# Reading the interface between a minibinder and RsfS

A tryptophan lies on a strand of the bacterial ribosomal silencing factor RsfS, in a site that also offers acidic side chains, neighboring tyrosines and several arginines. The 66-residue minibinder discussed here lays its first helix across this surface, with its second helix alongside. All structures and binding outcomes below are predicted, not measured.

Target sequence: MEGYEKARVAARAAEDKRADDVVILDLREHTLMADFFVVATGQTVVQLRAIAEGVEEAMEAAGVRLLGREGTPQSRWVLMDYGDVVVHLLGPEEREYYRLERLWGPDRGRPLTPRRLRGRA

Starting binder: MTLMQQTVYLFLMVQFMDLKEMVRRGAPEADIQREVRYLRRVIYENFGDLPGIQEKLLRQLDEAAQ

Each trial is compared with the reference, meaning the best design so far, initially the starting binder.

## The arginine edge

Trial 1 evaluates D18->L, and the result is predicted to bind about as tightly as the reference. The aspartate's salt bridge to target R108 gives way to a nonpolar contact with target P106. That looks like an even trade, and D18 stays.

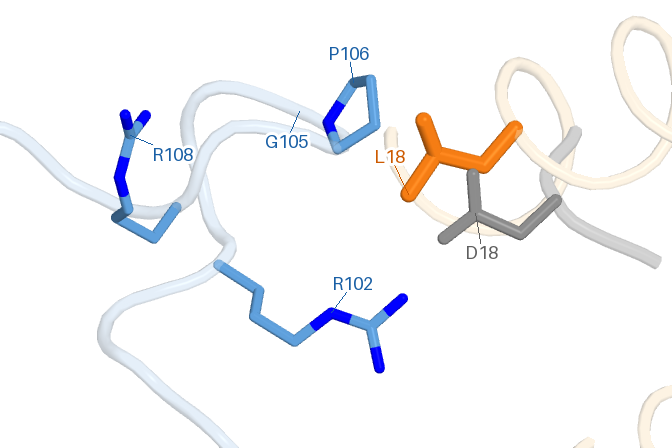
D18->L near target P106 and R108, with the old side chain gray, the new one orange and target residues blue. The close-ups each come from a single predicted structure, whose polar contacts are dashed; the text goes by what most predictions agree on, which may be fewer bonds.

## The start of helix 1 and the target's strands

With T7->M/R41->K in trial 2, the binder's hold is expected to loosen. In the reference, T7 sits against target F37 and H88, while R41 leans on target Y97. The variant cannot be placed reliably, so its contacts are unknown and neither replacement can be blamed alone.

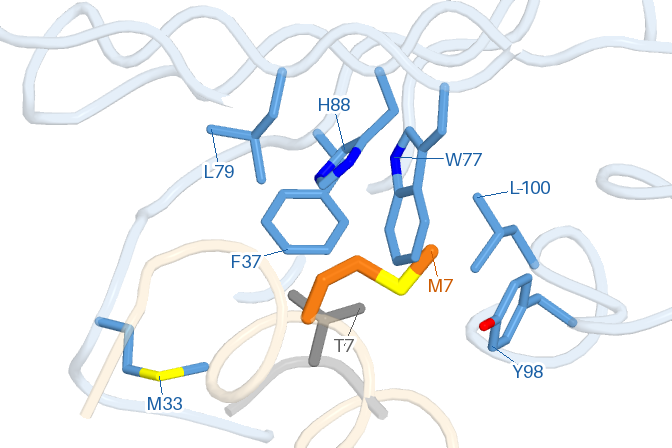
T7->M among target F37, W77, H88 and L100.

Against the reference, T7->W in trial 3 likely loses on predicted binding. No dependable pose emerges, but a reasonable inference is that an indole is too large for the space threonine occupies beside target F37 and H88.

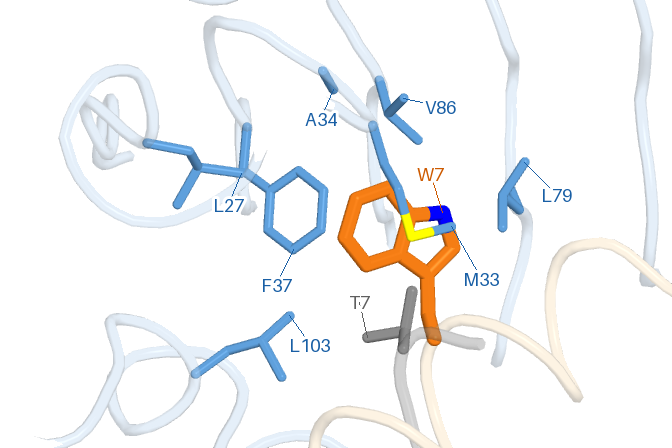
T7->W with target M33, F37, L79 and V86.

The computed effect of T2->S in trial 4 is negligible. Both side chains merely graze target E70 from the loop before helix 1, so threonine's methyl group seems to add little. T2 is retained.

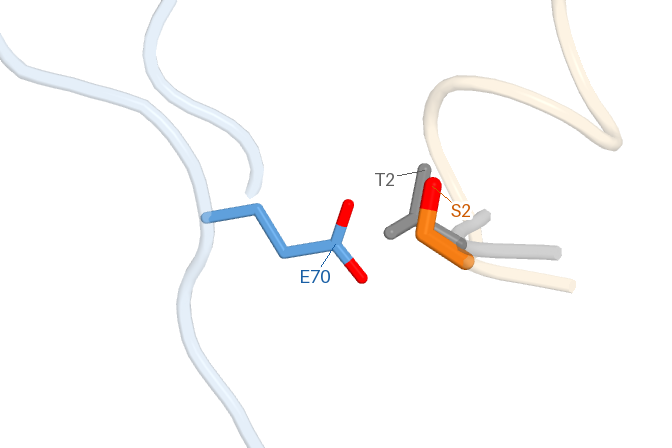
T2->S beside target E70.

Trial 5 tests T7->Q, giving a binder predicted to be looser than the reference. The pose is too uncertain to show what replaces the contacts with target F37 and H88. Glutamine is polar like threonine but longer, which suggests that polarity alone is not enough.

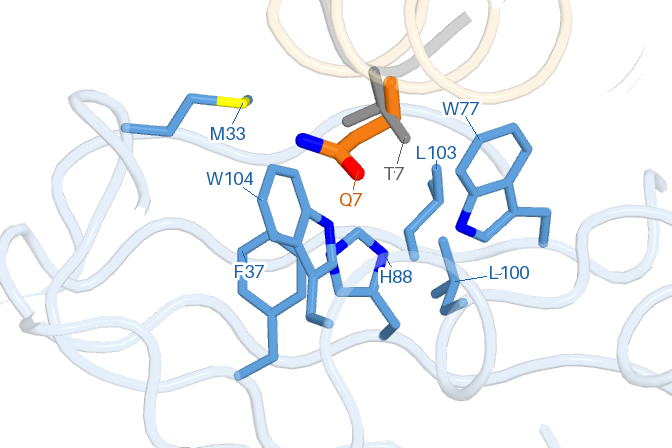
T7->Q surrounded by target F37, W77, H88 and L100.

With L3->S/E35->D in trial 6, the modelled grip stays about the same. Serine gives up leucine's packing against target M33 and D81, keeps the L79 contact and the backbone hydrogen bond to E70, and adds another hydrogen bond to E70. The shorter D35 loses the salt bridge to target R99. The new bond may offset these losses, but the pair is not carried forward.

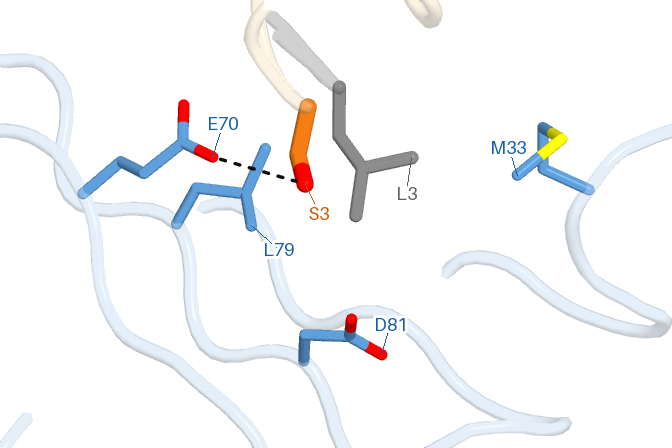
L3->S with target M33, E70, L79 and D81.

In trial 7, L3->Y likely falls behind the reference in predicted binding. Leucine fits among target M33, L79 and D81, whereas the tyrosine variant has no trustworthy placement. Since serine is tolerated, excess bulk is a more plausible cause than the loss of leucine itself.

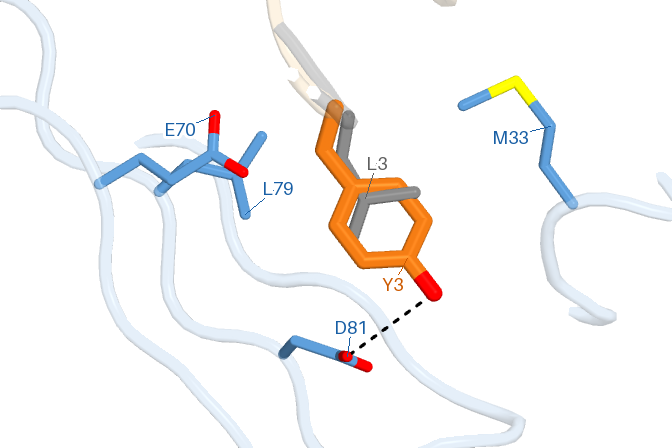
L3->Y near target M33, E70, L79 and D81.

## Along helix 1 and across to helix 2

The predicted effect of Q15->N/M17->W in trial 8 is improved target engagement. Q15 only brushes target R99 and R102, while N15 hydrogen-bonds to R99, an amide oxygen being a natural acceptor for arginine. M17 hardly reaches target R108, while the broad ring of W17 rests on target G109. Either replacement could be responsible, and both enter the reference.

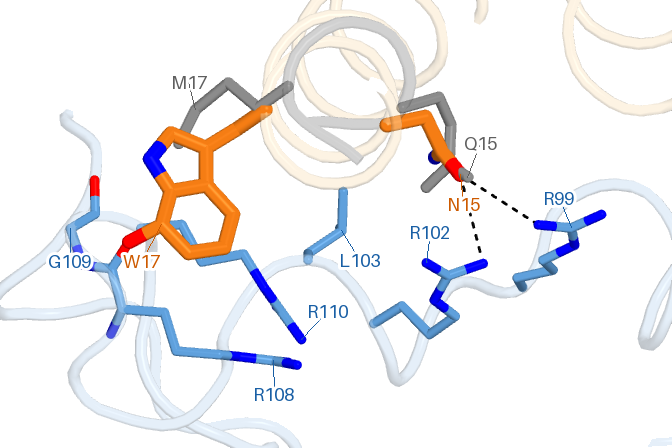
Q15->N/M17->W with target R99, R102, R108 and G109.

Trial 9 examines L3->E/V42->F, and the result is a looser predicted binder. E3 keeps the backbone hydrogen bond to target E70, but loses target M33 and brings a negative charge close to E70 and D81. F42 reaches target Y98 as well as Y97. Meanwhile, binder T7, F11 and Y38 lose their packing against target W77, Y98 and Y97, respectively. Charge repulsion, crowding by the new ring, or both could explain the loss.

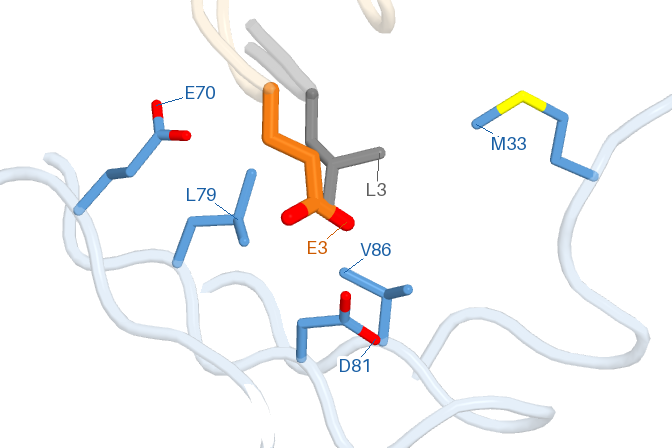
L3->E among target M33, E70, L79 and D81.

Provided E45->D is present, as in trial 10, the binder's hold is expected to tighten. Both acids hydrogen-bond to target Y97, so the difference may lie in how the shorter one lets the helices settle. Binder M4 now meets target V78, V42 gains a backbone hydrogen bond with target Y97, and N46 lies against target Y98. Binder T7 loses target W77, and N15 loses its bond to target R99. D45 joins the reference.

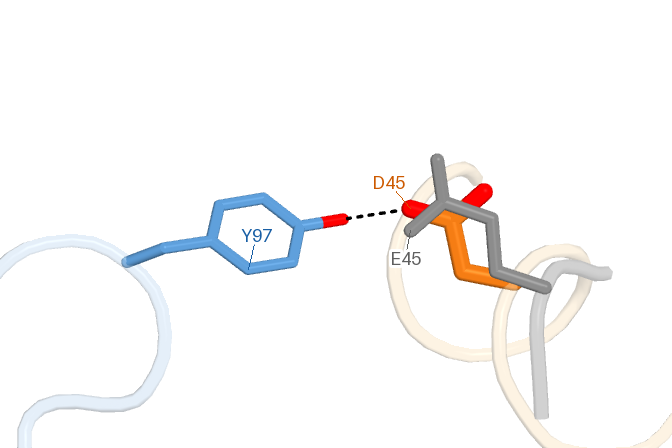
E45->D next to target Y97.

Against this reference, E21->D in trial 11 likely ties on predicted binding. Glutamate only skims target R108 and aspartate makes no lasting contact, so the position appears peripheral. E21 stays.

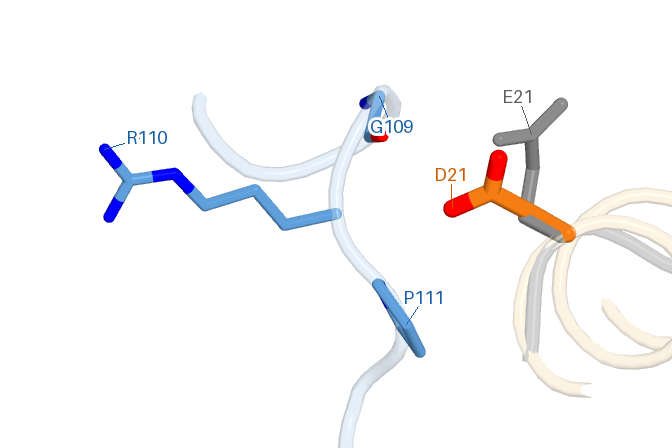
E21->D near target G109, R110 and P111, with the old binder laid onto the new pose.

## The middle of the interface and its tyrosine flank

The computed effect of F11->V in trial 12 is a large gain in target engagement. Phenylalanine contacts target Y98, R99 and L103, and valine keeps only R99 and L103. Around it, however, binder L10 gains target M33, V14 shifts from target L103 to R102, and N15 recovers its hydrogen bond to target R99. Hydrogen bonds from binder V42 and N46 to the target tyrosines disappear. The ring may prop helix 1 away from a closer fit that compact valine allows. V11 is carried forward.

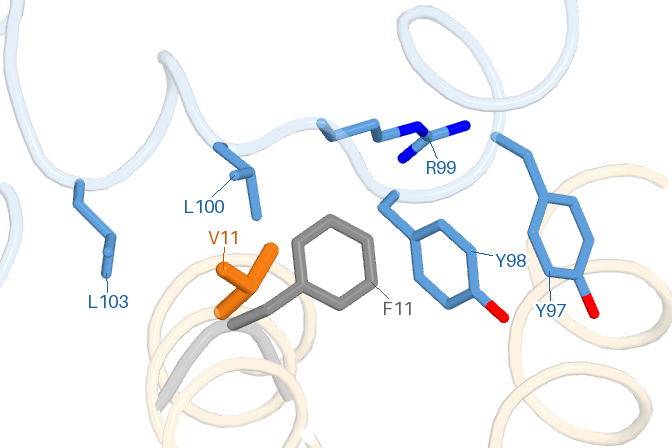
F11->V with target Y98, R99, L100 and L103.

Trial 13 evaluates R41->L, and predicted binding is about as tight as before. Either side chain has only glancing contact with target Y97. Binder V42 regains its backbone hydrogen bond with that tyrosine and N46 meets target Y98, with no evident benefit, so R41 remains.

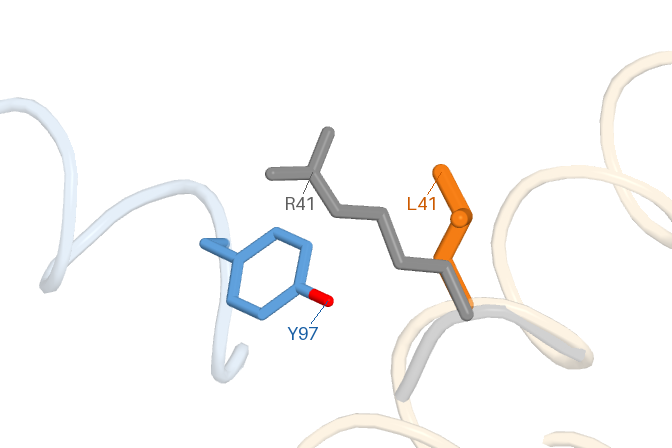
R41->L beside target Y97.

## The acidic patch and the rims

With T2->N/M4->E in trial 14, the modelled hold loosens sharply. Methionine spreads over target E70, G71, W77 and L79. Glutamate keeps W77, L79 and the backbone hydrogen bond to E70, but loses the other packing and sets its charge beside that acid. N2 sits closer to target E70 than threonine does, and binder L3 and T7 also gain contacts. Repulsion and a poorer nonpolar fit at position 4 are the likeliest causes, though neither replacement is tested alone.

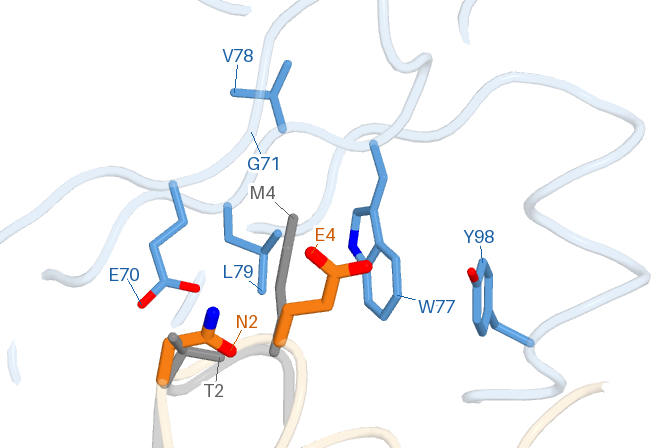
T2->N/M4->E with target E70, G71, W77 and L79.

In trial 15, R41->K likely ties with the reference on computed binding. Lysine, like arginine, scarcely reaches target Y97, while binder V14 gains target L112 and L10 loses target M33. R41 stays. Although the background differs, this points to T7->M as the trouble in trial 2.

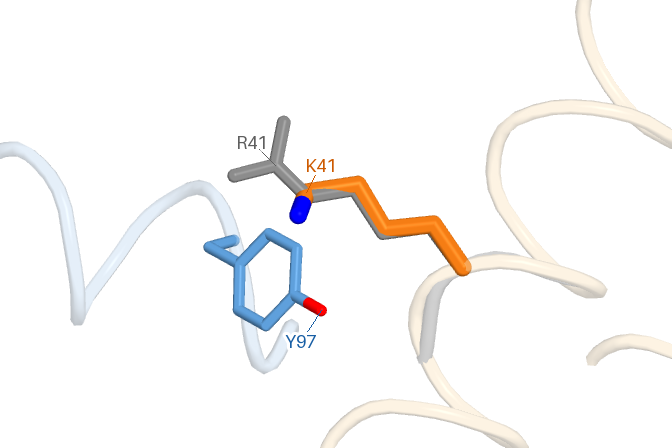
R41->K alongside target Y97.

The predicted effect of V14->I in trial 16 is engagement comparable to the reference. Both branched side chains lie against target R102, and isoleucine exchanges target R110 for R108. There seems to be room for the extra carbon but no reward, so V14 is kept.

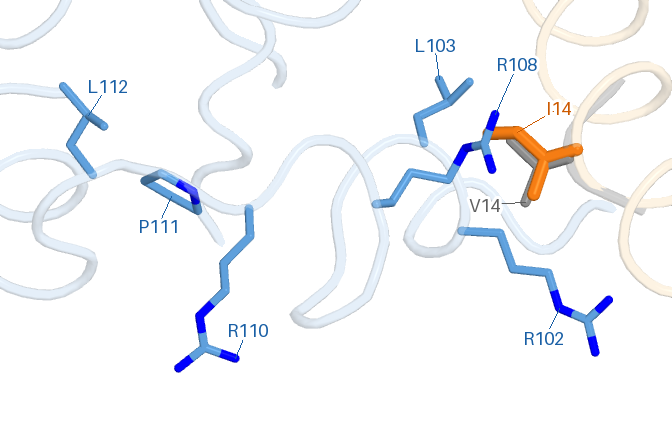
V14->I among target R102, R108 and R110.

## From the strands to the outer contacts

Trial 17 returns to T7->Q on the current reference, and the result is a far looser predicted binder. Glutamine still contacts target F37 and H88 but trades L100 for W77. Binder L3 gains target E70 and loses M33, while binder L10 loses target T31. The longer side chain may displace this stretch of helix, which fits the poor showing of every larger residue tried here.

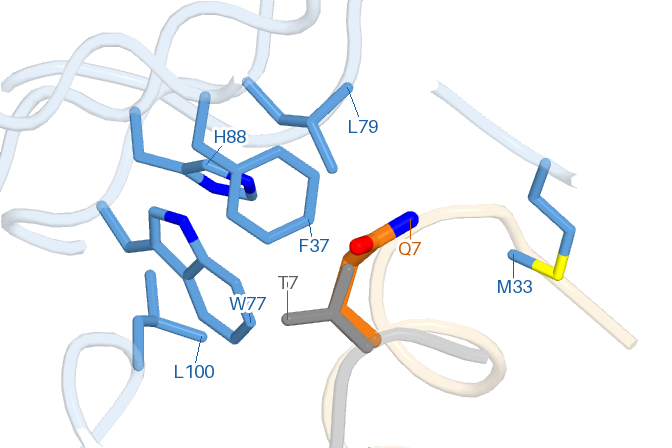
T7->Q with target F37, W77, H88 and L100.

With D45->Y in trial 18, the hold is expected to weaken greatly. Aspartate hydrogen-bonds to target Y97, whereas the new tyrosine hardly meets it. Both acids tried here make that bond, suggesting that the target's phenolic hydroxyl favors a carboxylate partner.

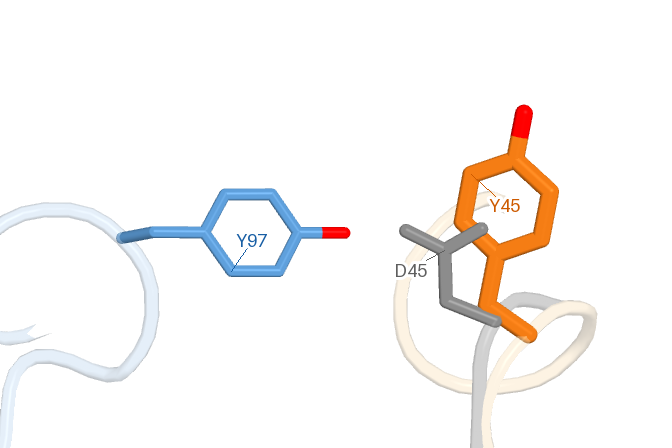
D45->Y near target Y97.

Against the reference, W17->M in trial 19 likely ties on predicted binding. Tryptophan now rests on target R110, and methionine finds no stable partner. The ring therefore looks dispensable in this background, hinting that Q15->N matters more in trial 8, although it is never tried alone. W17 stays.

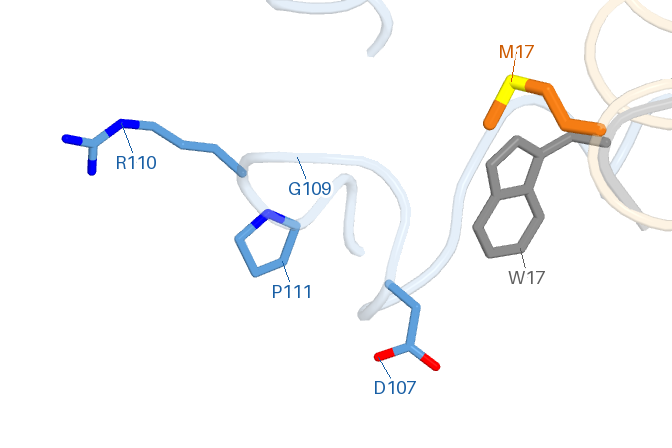
W17->M beside target G109, R110 and P111.

## The whole interface

The best design is the trial 12 variant, which carries F11->V/Q15->N/M17->W/E45->D. It has a confidently modelled interface and is predicted to bind far better than the start.

Final binder: MTLMQQTVYLVLMVNFWDLKEMVRRGAPEADIQREVRYLRRVIYDNFGDLPGIQEKLLRQLDEAAQ

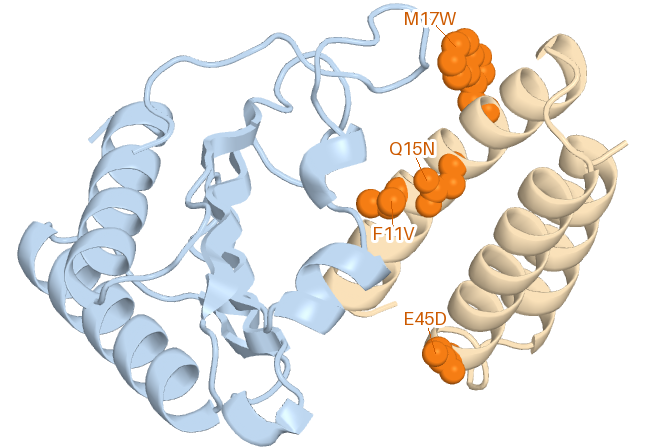
The final complex, with the target pale blue, the binder pale orange and side chains that differ from the start as orange spheres.

For this target, the predictions favor compact side chains at the center of helix 1: threonine at binder position 7 against target F37, H88 and L100, and valine at 11 against target R99 and L103. At the start of that helix, they favor methionine at 4 over target W77 and L79, with leucine at 3, where serine also appears tolerable. Around this core, they favor hydrogen-bond acceptors: a short acid at 45 for target Y97, and probably asparagine at 15 for target R99 and R102. Binder Y38 also contacts target Y97 and R99, but is never varied.

Binder positions 2, 14, 17, 18, 21 and 41 tolerate the single replacements tried. The predictions argue against larger residues at 7, aromatic rings at 3, 11 or 45 and, on the weaker evidence of paired replacements, acids at 3 or 4 near the target's E70 and D81.